# Substitutions in a minibinder for a Planctomycetota response regulator

The target is a two-component system response regulator from Planctomycetota, or possibly one domain of it.

Target sequence: MKKDDLKILWVEDSIGDILLIKEAFAQVGLTHRIDVLSDGTDALNYLLLRGRYQRASRPDLIILDLNLPGVSGRDIMKEIKNDANLMNIPLVVLTSSNADRDVLEGFDISRCLYLVKPTTFDDLVKIAGQIRDFLLSLSK

Starting binder: MEDFDDVDYENFDEEELEKVRKQLIRRFGDNPSAEDVRKSIDKVKEVLRNSGDQYEEWEVDHLKERLFILREFYEDIERRERQ

Computed backbone of the complex, before any changes:
């Protein structure tokens, strides 16, 4: 079905988190294609179709950690807000702290989710389920 | 059963370990639960045991770095609790 062809862009620089959260995604049956970028500059270039990303396909969901090398997650959020084509893409902020919820000011709350990375794998599975359910809730 | 207690950490990049430490401090906060840290340790060990050919050597190295830092957290908690 079309829902299974959805593409997720995930911006995350922690290799340990990438590996463990991918395990959690698999456990909840999130089978969509996930492209991972580990640098904020690469992520911004991908979203803006710049340089080697000129032919990148638009993601159906962005998952973004705010703590990134290069261009910060906050600066990526700012660029998304300023681009009408990007601010319509559903967005999950998945990050280590609840302190930065203000980054979602100005976004449509029905198309955004702010999640704090938990410390245990059992709770990561719950977060993965929330992301899966969010993605499914956005389908036509 | 491997528990990875004797992993040779002399070859770990100190700059990479400090990056991982900062990431995990941010995640666990100022006062992490010993139980949560232990659960995290157990899960990383499980992933390493089951990795087989699934992960590249550099990915396995990152998991070992994470395990090293988590053990530091657990030892620090145990020291404070023994006072």
């Amino acid at each position: 079905m079309k829902k299974d062809d959805l593409k997720i862009l995930w911006v995350e620089d922690s290799i340990g988190d990438i590996l463990l959260i991918k395990e959690a995604f698999a456990q909840v049956g999130l089978t969509h294609r996930i492209d991972v970028l580990s640098d904020g500059t690469d992520a911004l270039n991908y979203l803006l179709l710049r340089g080697r990303y000129q032919r990148a396909s638009r993601p159906d969901l962005i998952i973004l950690d705010l703590n990134l090398p290069g261009v910060s997650g906050r600066d990526i959020m700012k660029e998304i807000k300023n681009d009408a084509n990007l601010m319509n893409i559903p967005l999950v902020v998945l990050t280590s702290s609840n302190a930065d919820r203000d980054v979602l000011e100005g976004f449509d709350i029905s198309r955004c989710l702010y999640l704090v990375k938990p410390t245990t794998f059992d709770d990561l599975v719950k977060i993965a389920g929330q992301i899966r359910d969010f993605l499914l809730s956005l389908s036509k | 059963m491997e528990d990875f207690d004797d992993v040779d950490y002399e070859n770990f990049d100190e700059e990479e370990l400090e990056k991982v430490r900062k990431q995990l401090i941010r995640r666990f906060g100022d006062n992490p639960s010993a139980e949560d840290v232990r659960k995290s340790i157990d899960k990383v060990k499980e992933v390493l045991r089951n990795s087989g050919d699934q992960y590249e050597e550099w990915e396995v190295d990152h998991l070992k770095e994470r395990l090293f830092i988590l053990r530091e957290f657990y030892e620090d908690i145990e020291r404070r609790e023994r006072q």

All structures and outcomes described here are computed predictions, and none has been verified by experiment.

## R26S+V47R

Problem: Does the R26S+V47R variant retain less predicted affinity than the running best, here the starting binder?

Solution: Yes, far less. In binder helix 1, R26 rests against target N67 and S96, while V47 in helix 2 grazes target L20 and E23. The variant cannot be placed reliably on the target. Shortening one side chain may remove packing, and enlarging the other may crowd the interface, but their effects cannot be separated.

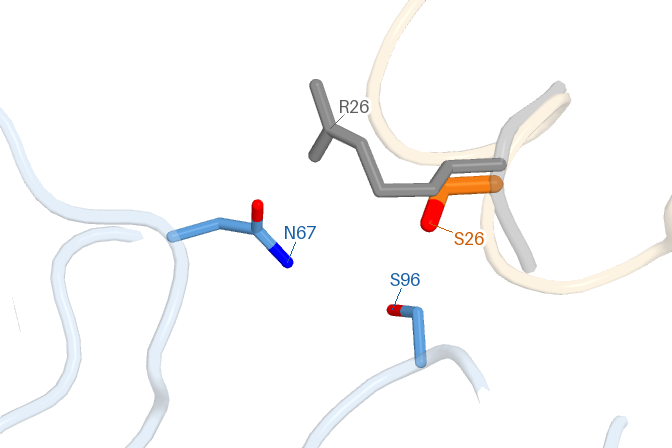
R26S overlaid on the earlier pose near target N67 and S96, with the old side chain gray, the new one orange and target residues blue. These views use one predicted model apiece and draw its polar contacts as dashes; the text goes by what most predictions agree on, which may be fewer bonds.

## Y55F

Problem: How does Y55F change predicted binding?

Solution: It erodes it sharply. Y55, in a binder loop, touches target L19 and hydrogen-bonds to target E23. Phenylalanine keeps the L19 contact but lacks the hydroxyl for that bond. This loss is a plausible cause, although packing also shifts elsewhere.

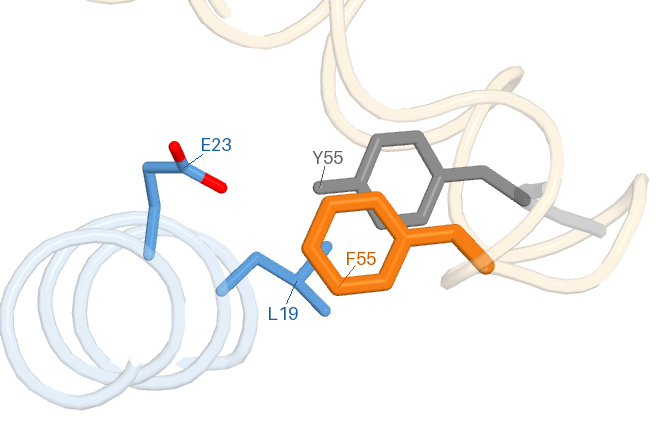
Y55F beside target L19 and E23.

## R66Y

Problem: What is the expected affinity change for R66Y?

Solution: None to speak of, so arginine stays. In binder helix 3, R66 lies against target G16 and L20 and forms a salt bridge with D17. Tyrosine preserves the packing and hydrogen-bonds to D17, suggesting that a neutral donor can stand in for the charge.

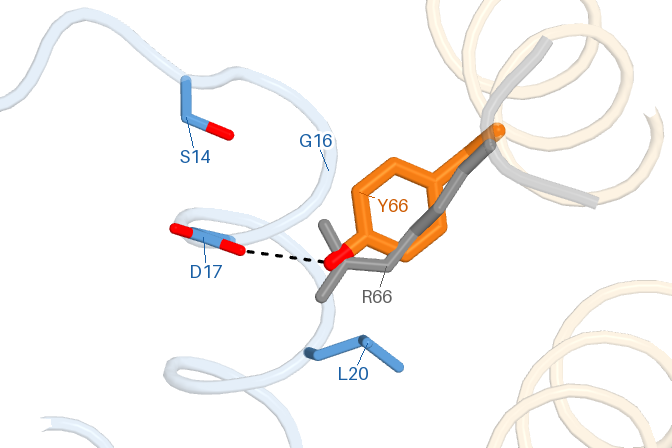
R66Y with target S14, G16, D17 and L20.

## V44P+W58M

Problem: What does V44P+W58M do to target engagement?

Solution: Engagement is predicted to weaken. In binder helix 2, proline meets target L20 more fully than valine does, and in helix 3, methionine keeps tryptophan's contact with target I15. However, binder R27 loses its hydrogen bond to the target P118 backbone. Proline may distort the helix, or methionine may cover I15 less well.

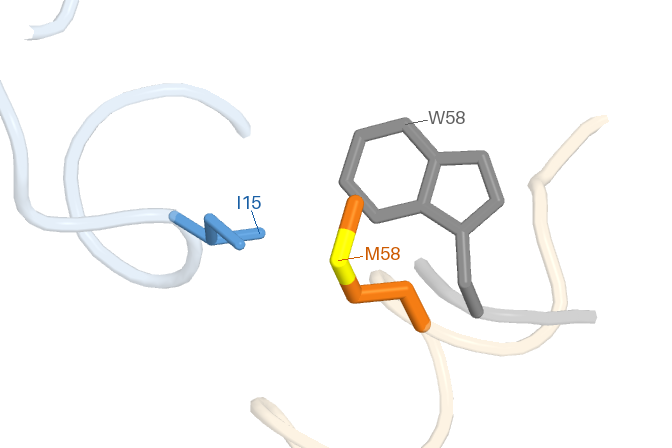
W58M next to target I15.

## D36Y

Problem: Does the D36Y variant retain less predicted affinity than the running best?

Solution: Yes, much less. D36, in binder helix 2, hydrogen-bonds to target T119 and leans on T120. With tyrosine, no dependable binding arrangement emerges, perhaps because the large ring fits poorly against this target loop.

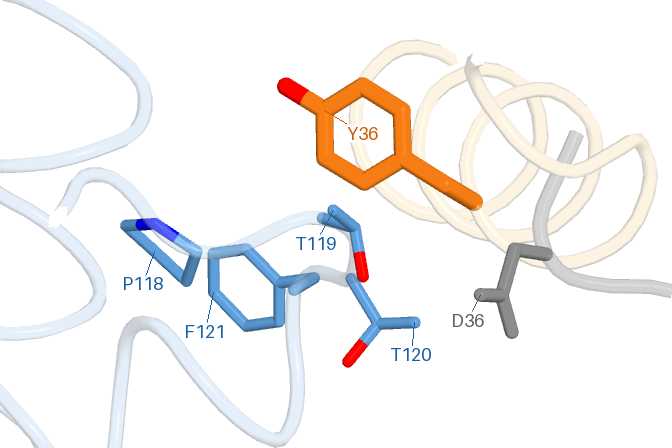
D36Y near target P118, T119, T120 and F121.

## K43L+E59A

Problem: How does K43L+E59A change predicted binding?

Solution: It erodes it. In binder helix 2, leucine keeps lysine's contact with target F121 and adds L20 and T120. In helix 3, alanine touches target L19 as glutamate does. Other contacts appear too, but binder F28, D36 and Y55 lose their packing against the target, which may outweigh the gains.

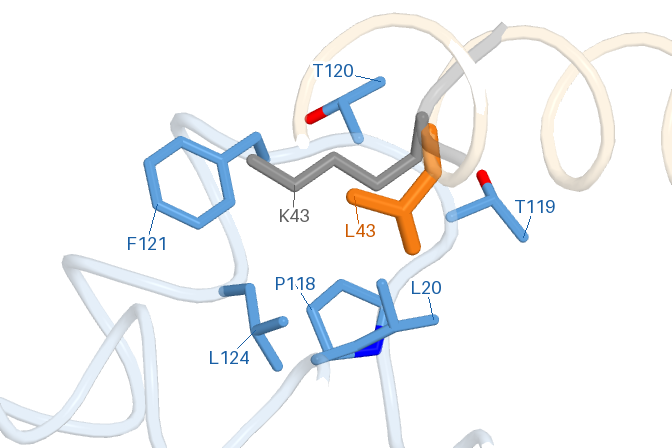
K43L near target L20, T120 and F121, with the old binder overlaid on the new pose.

## H62N

Problem: What is the expected affinity change for H62N?

Solution: An increase, making this variant the running best. In binder helix 3, asparagine keeps histidine's contact with target I15 and adds a hydrogen bond to the G16 backbone. Backbone groups near the start of a helix often lack partners, so a compact amide probably suits this spot. Meanwhile, target E23 trades its hydrogen bond with binder Y55 for a salt bridge with binder K43.

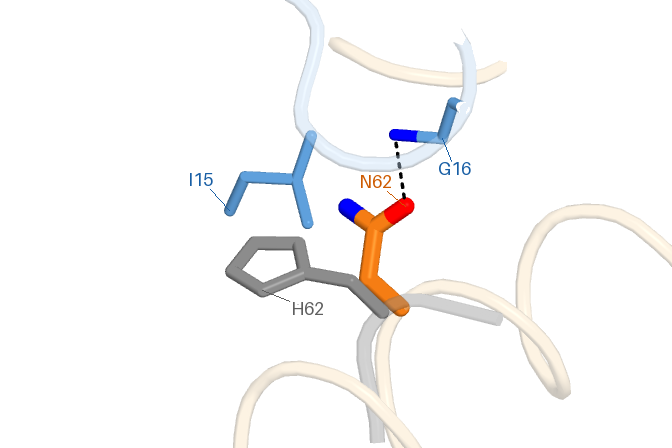
H62N beside target I15 and G16.

## R26Y+N62Y

Problem: What does R26Y+N62Y do to target engagement?

Solution: Engagement is predicted to be far weaker. The binder gives up R26, which touches target N67, and N62, which bonds to the target G16 backbone. The variant has no trustworthy docked structure, so its contacts cannot show which tyrosine is responsible.

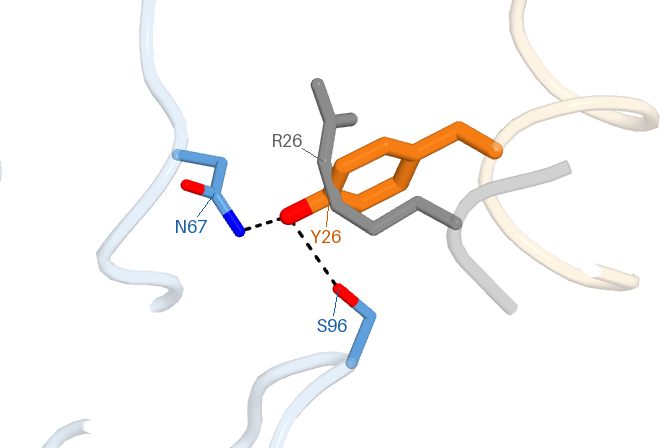
R26Y near target N67 and S96.

## K43F+E59M

Problem: Does the K43F+E59M variant retain less predicted affinity than the running best?

Solution: Yes, far less. Binder F43 keeps the contact with target F121 and adds L20, but cannot form lysine's salt bridge to E23. Methionine at binder position 59 still touches target L19, while binder D36 loses its hydrogen bond to target T119. Extra hydrophobic packing apparently fails to repay these polar losses.

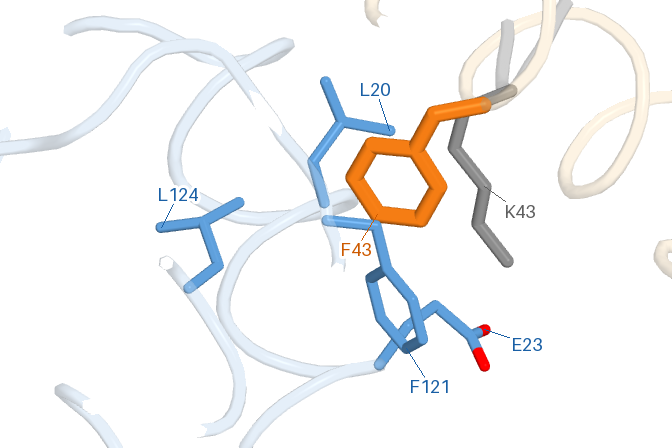
K43F among target L20, E23, F121 and L124.

## V47L+S51K

Problem: How does V47L+S51K change predicted binding?

Solution: It boosts it, and both substitutions in binder helix 2 join the running best. Where valine only brushes the target, the longer leucine settles against L19, L20 and E23. Binder S51 has no lasting contact, but lysine reaches target E23 and forms a salt bridge, while binder K43 loses its own. Fuller packing and the new charge pairing may both help, though this variant cannot divide the credit.

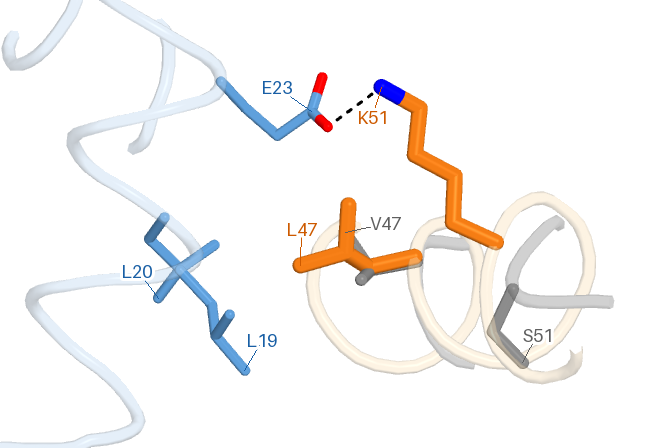
V47L+S51K facing target L19, L20 and E23.

## D36Y+E59Y

Problem: What is the expected affinity change for D36Y+E59Y?

Solution: A large decrease. In the running best, binder D36 touches target T120, and binder E59 touches target I15 and L19. The variant finds no reliable position on the target. D36Y was already damaging alone, so this says little about E59Y.

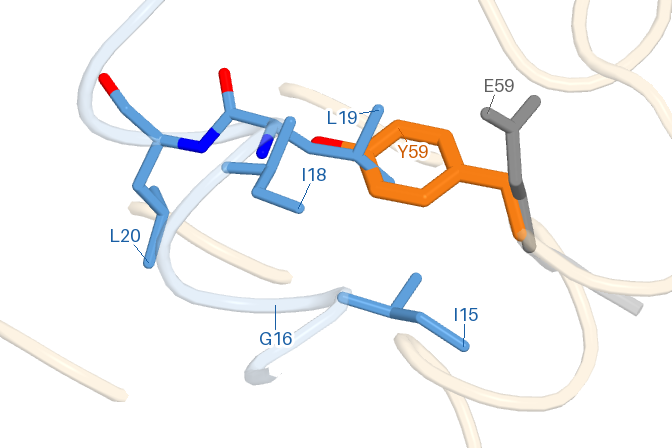
E59Y overlaid on the earlier pose, near target I15, G16 and L19.

## K39N+Y74L

Problem: What does K39N+Y74L do to target engagement?

Solution: No real change is predicted, and neither substitution is kept. In binder helix 2, the shorter asparagine nearly loses lysine's contact with target T120. Binder position 74, in helix 3, has no persistent target contact before or after. The K39 packing therefore looks dispensable.

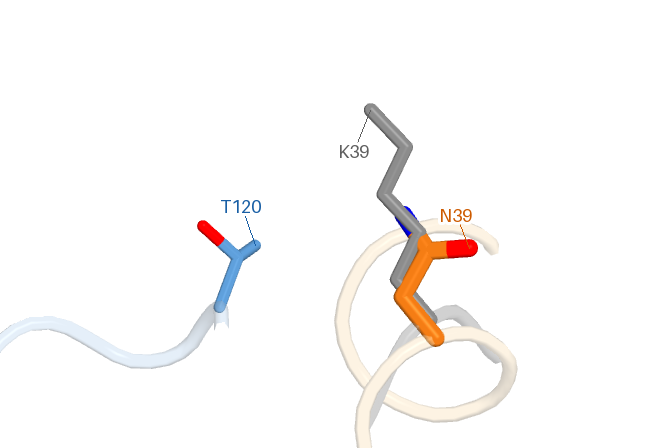
K39N beside target T120.

## D36H

Problem: Does the D36H variant retain less predicted affinity than the running best?

Solution: No, it retains about the same, and the binder keeps D36. Histidine maintains the contact with target T120 and adds a hydrogen bond to T119, without evident benefit. Its smaller, polar ring may fit where tyrosine's does not.

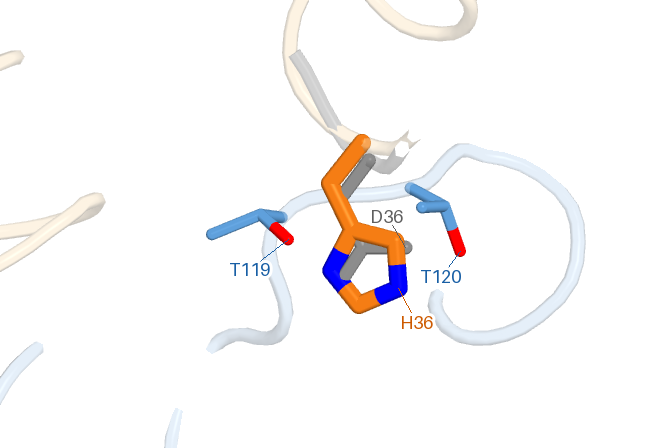
D36H with target T119 and T120.

## F28Y+N62K

Problem: How does F28Y+N62K change predicted binding?

Solution: It erodes it. In binder helix 1, tyrosine keeps phenylalanine's contact with target T119 and adds a hydrogen bond to its backbone. Binder K62 still touches target I15 but loses the bond to the G16 backbone. Given the earlier gain from H62N, that loss is the likelier cause, though neither substitution is tested alone.

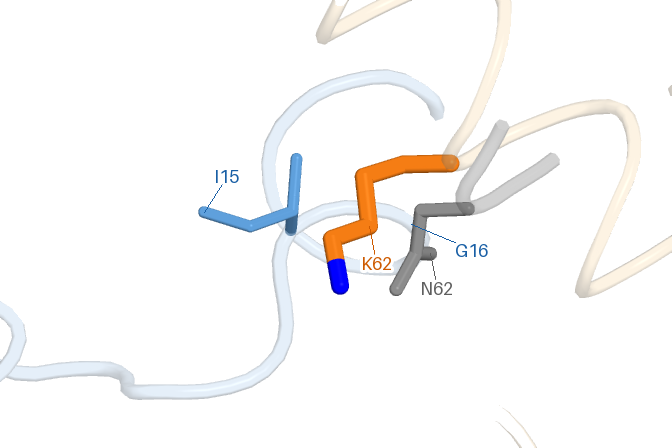
N62K next to target I15 and G16.

## L47Q

Problem: What is the expected affinity change for L47Q?

Solution: A steep decrease. Binder L47 nestles against target L19, L20 and E23, whereas the glutamine variant yields no convincing complex. Glutamine is similar in size but polar, which suggests that the two target leucines need a hydrophobic partner here.

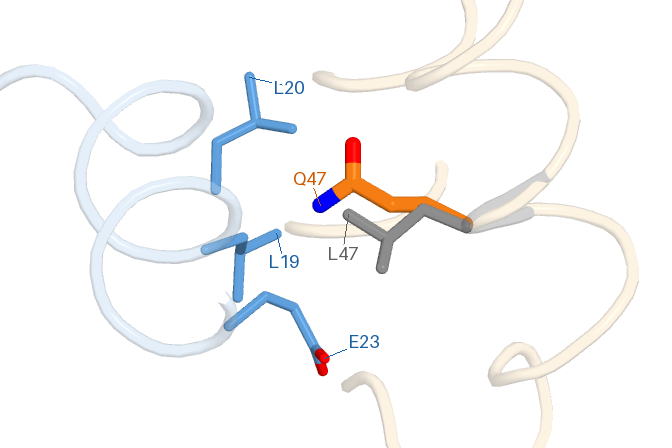
L47Q overlaid on the earlier pose, with target L19, L20 and E23.

## S40M

Problem: What does S40M do to target engagement?

Solution: Predicted engagement is essentially unchanged, so serine stays. S40, in binder helix 2, just skims target T119, while methionine reaches L20 and T120. Binder K39 loses its own contact with target T120, so the variant may simply exchange one contact for another.

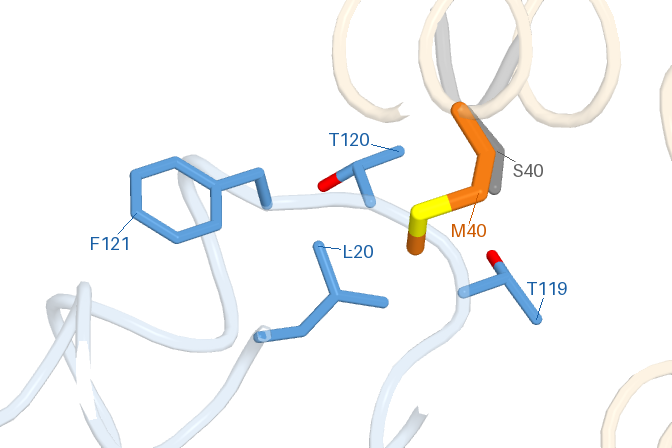
S40M among target L20, T119, T120 and F121.

## D6K

Problem: Does the D6K variant retain less predicted affinity than the running best?

Solution: No, it retains about the same, and the substitution is set aside. Position 6 lies in a binder loop where neither side chain consistently meets the target, which probably explains why reversing the charge matters little. New polar contacts elsewhere, to target D13 and S14, bring no clear gain.

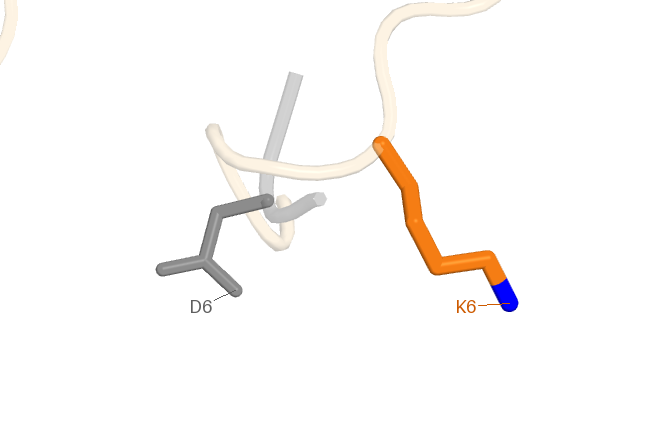
D6K, with the old binder overlaid on the new pose and no target residue near enough to draw.

## The final design

The overall best design carries V47L+S51K+H62N. It is predicted to bind far better than the starting binder, and its interface is modelled with confidence.

Final sequence: MEDFDDVDYENFDEEELEKVRKQLIRRFGDNPSAEDVRKSIDKVKELLRNKGDQYEEWEVDNLKERLFILREFYEDIERRERQ

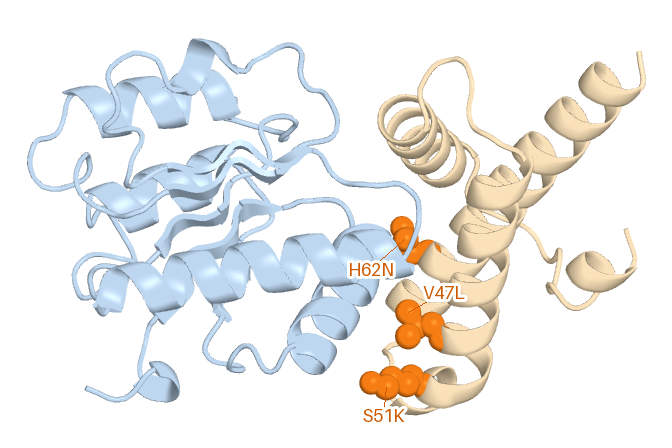
The final complex, with the target pale blue, the binder pale orange and the substituted side chains as orange spheres.

## What this target wants from a binder

The predictions favor covering the target helix that bears I15, L19 and L20. Binder position 47 does best with leucine, supported by packing from Y55, W58, E59, L63 and R66.

Around that hydrophobic patch, they favor well-placed polar groups: a compact amide at binder position 62 for the target G16 backbone, arginine or tyrosine at 66 for target D17, and a partner for target E23, such as binder K51 (tested only alongside L47). Binder R27 also pairs with target D17 and bonds to the P118 backbone, while binder F28, D36 and K43 line target T119 to F121. Aspartate or histidine suits binder position 36.

The clearest things to avoid are tyrosine at binder position 36, glutamine at 47 and, at least in the starting design, removing the Y55 hydroxyl. Variants that replace binder R26, K43 or N62, or put proline into helix 2, also lose predicted affinity, though each carries a second substitution. Extra contacts alone do not guarantee stronger predicted binding, so weigh each against what it displaces.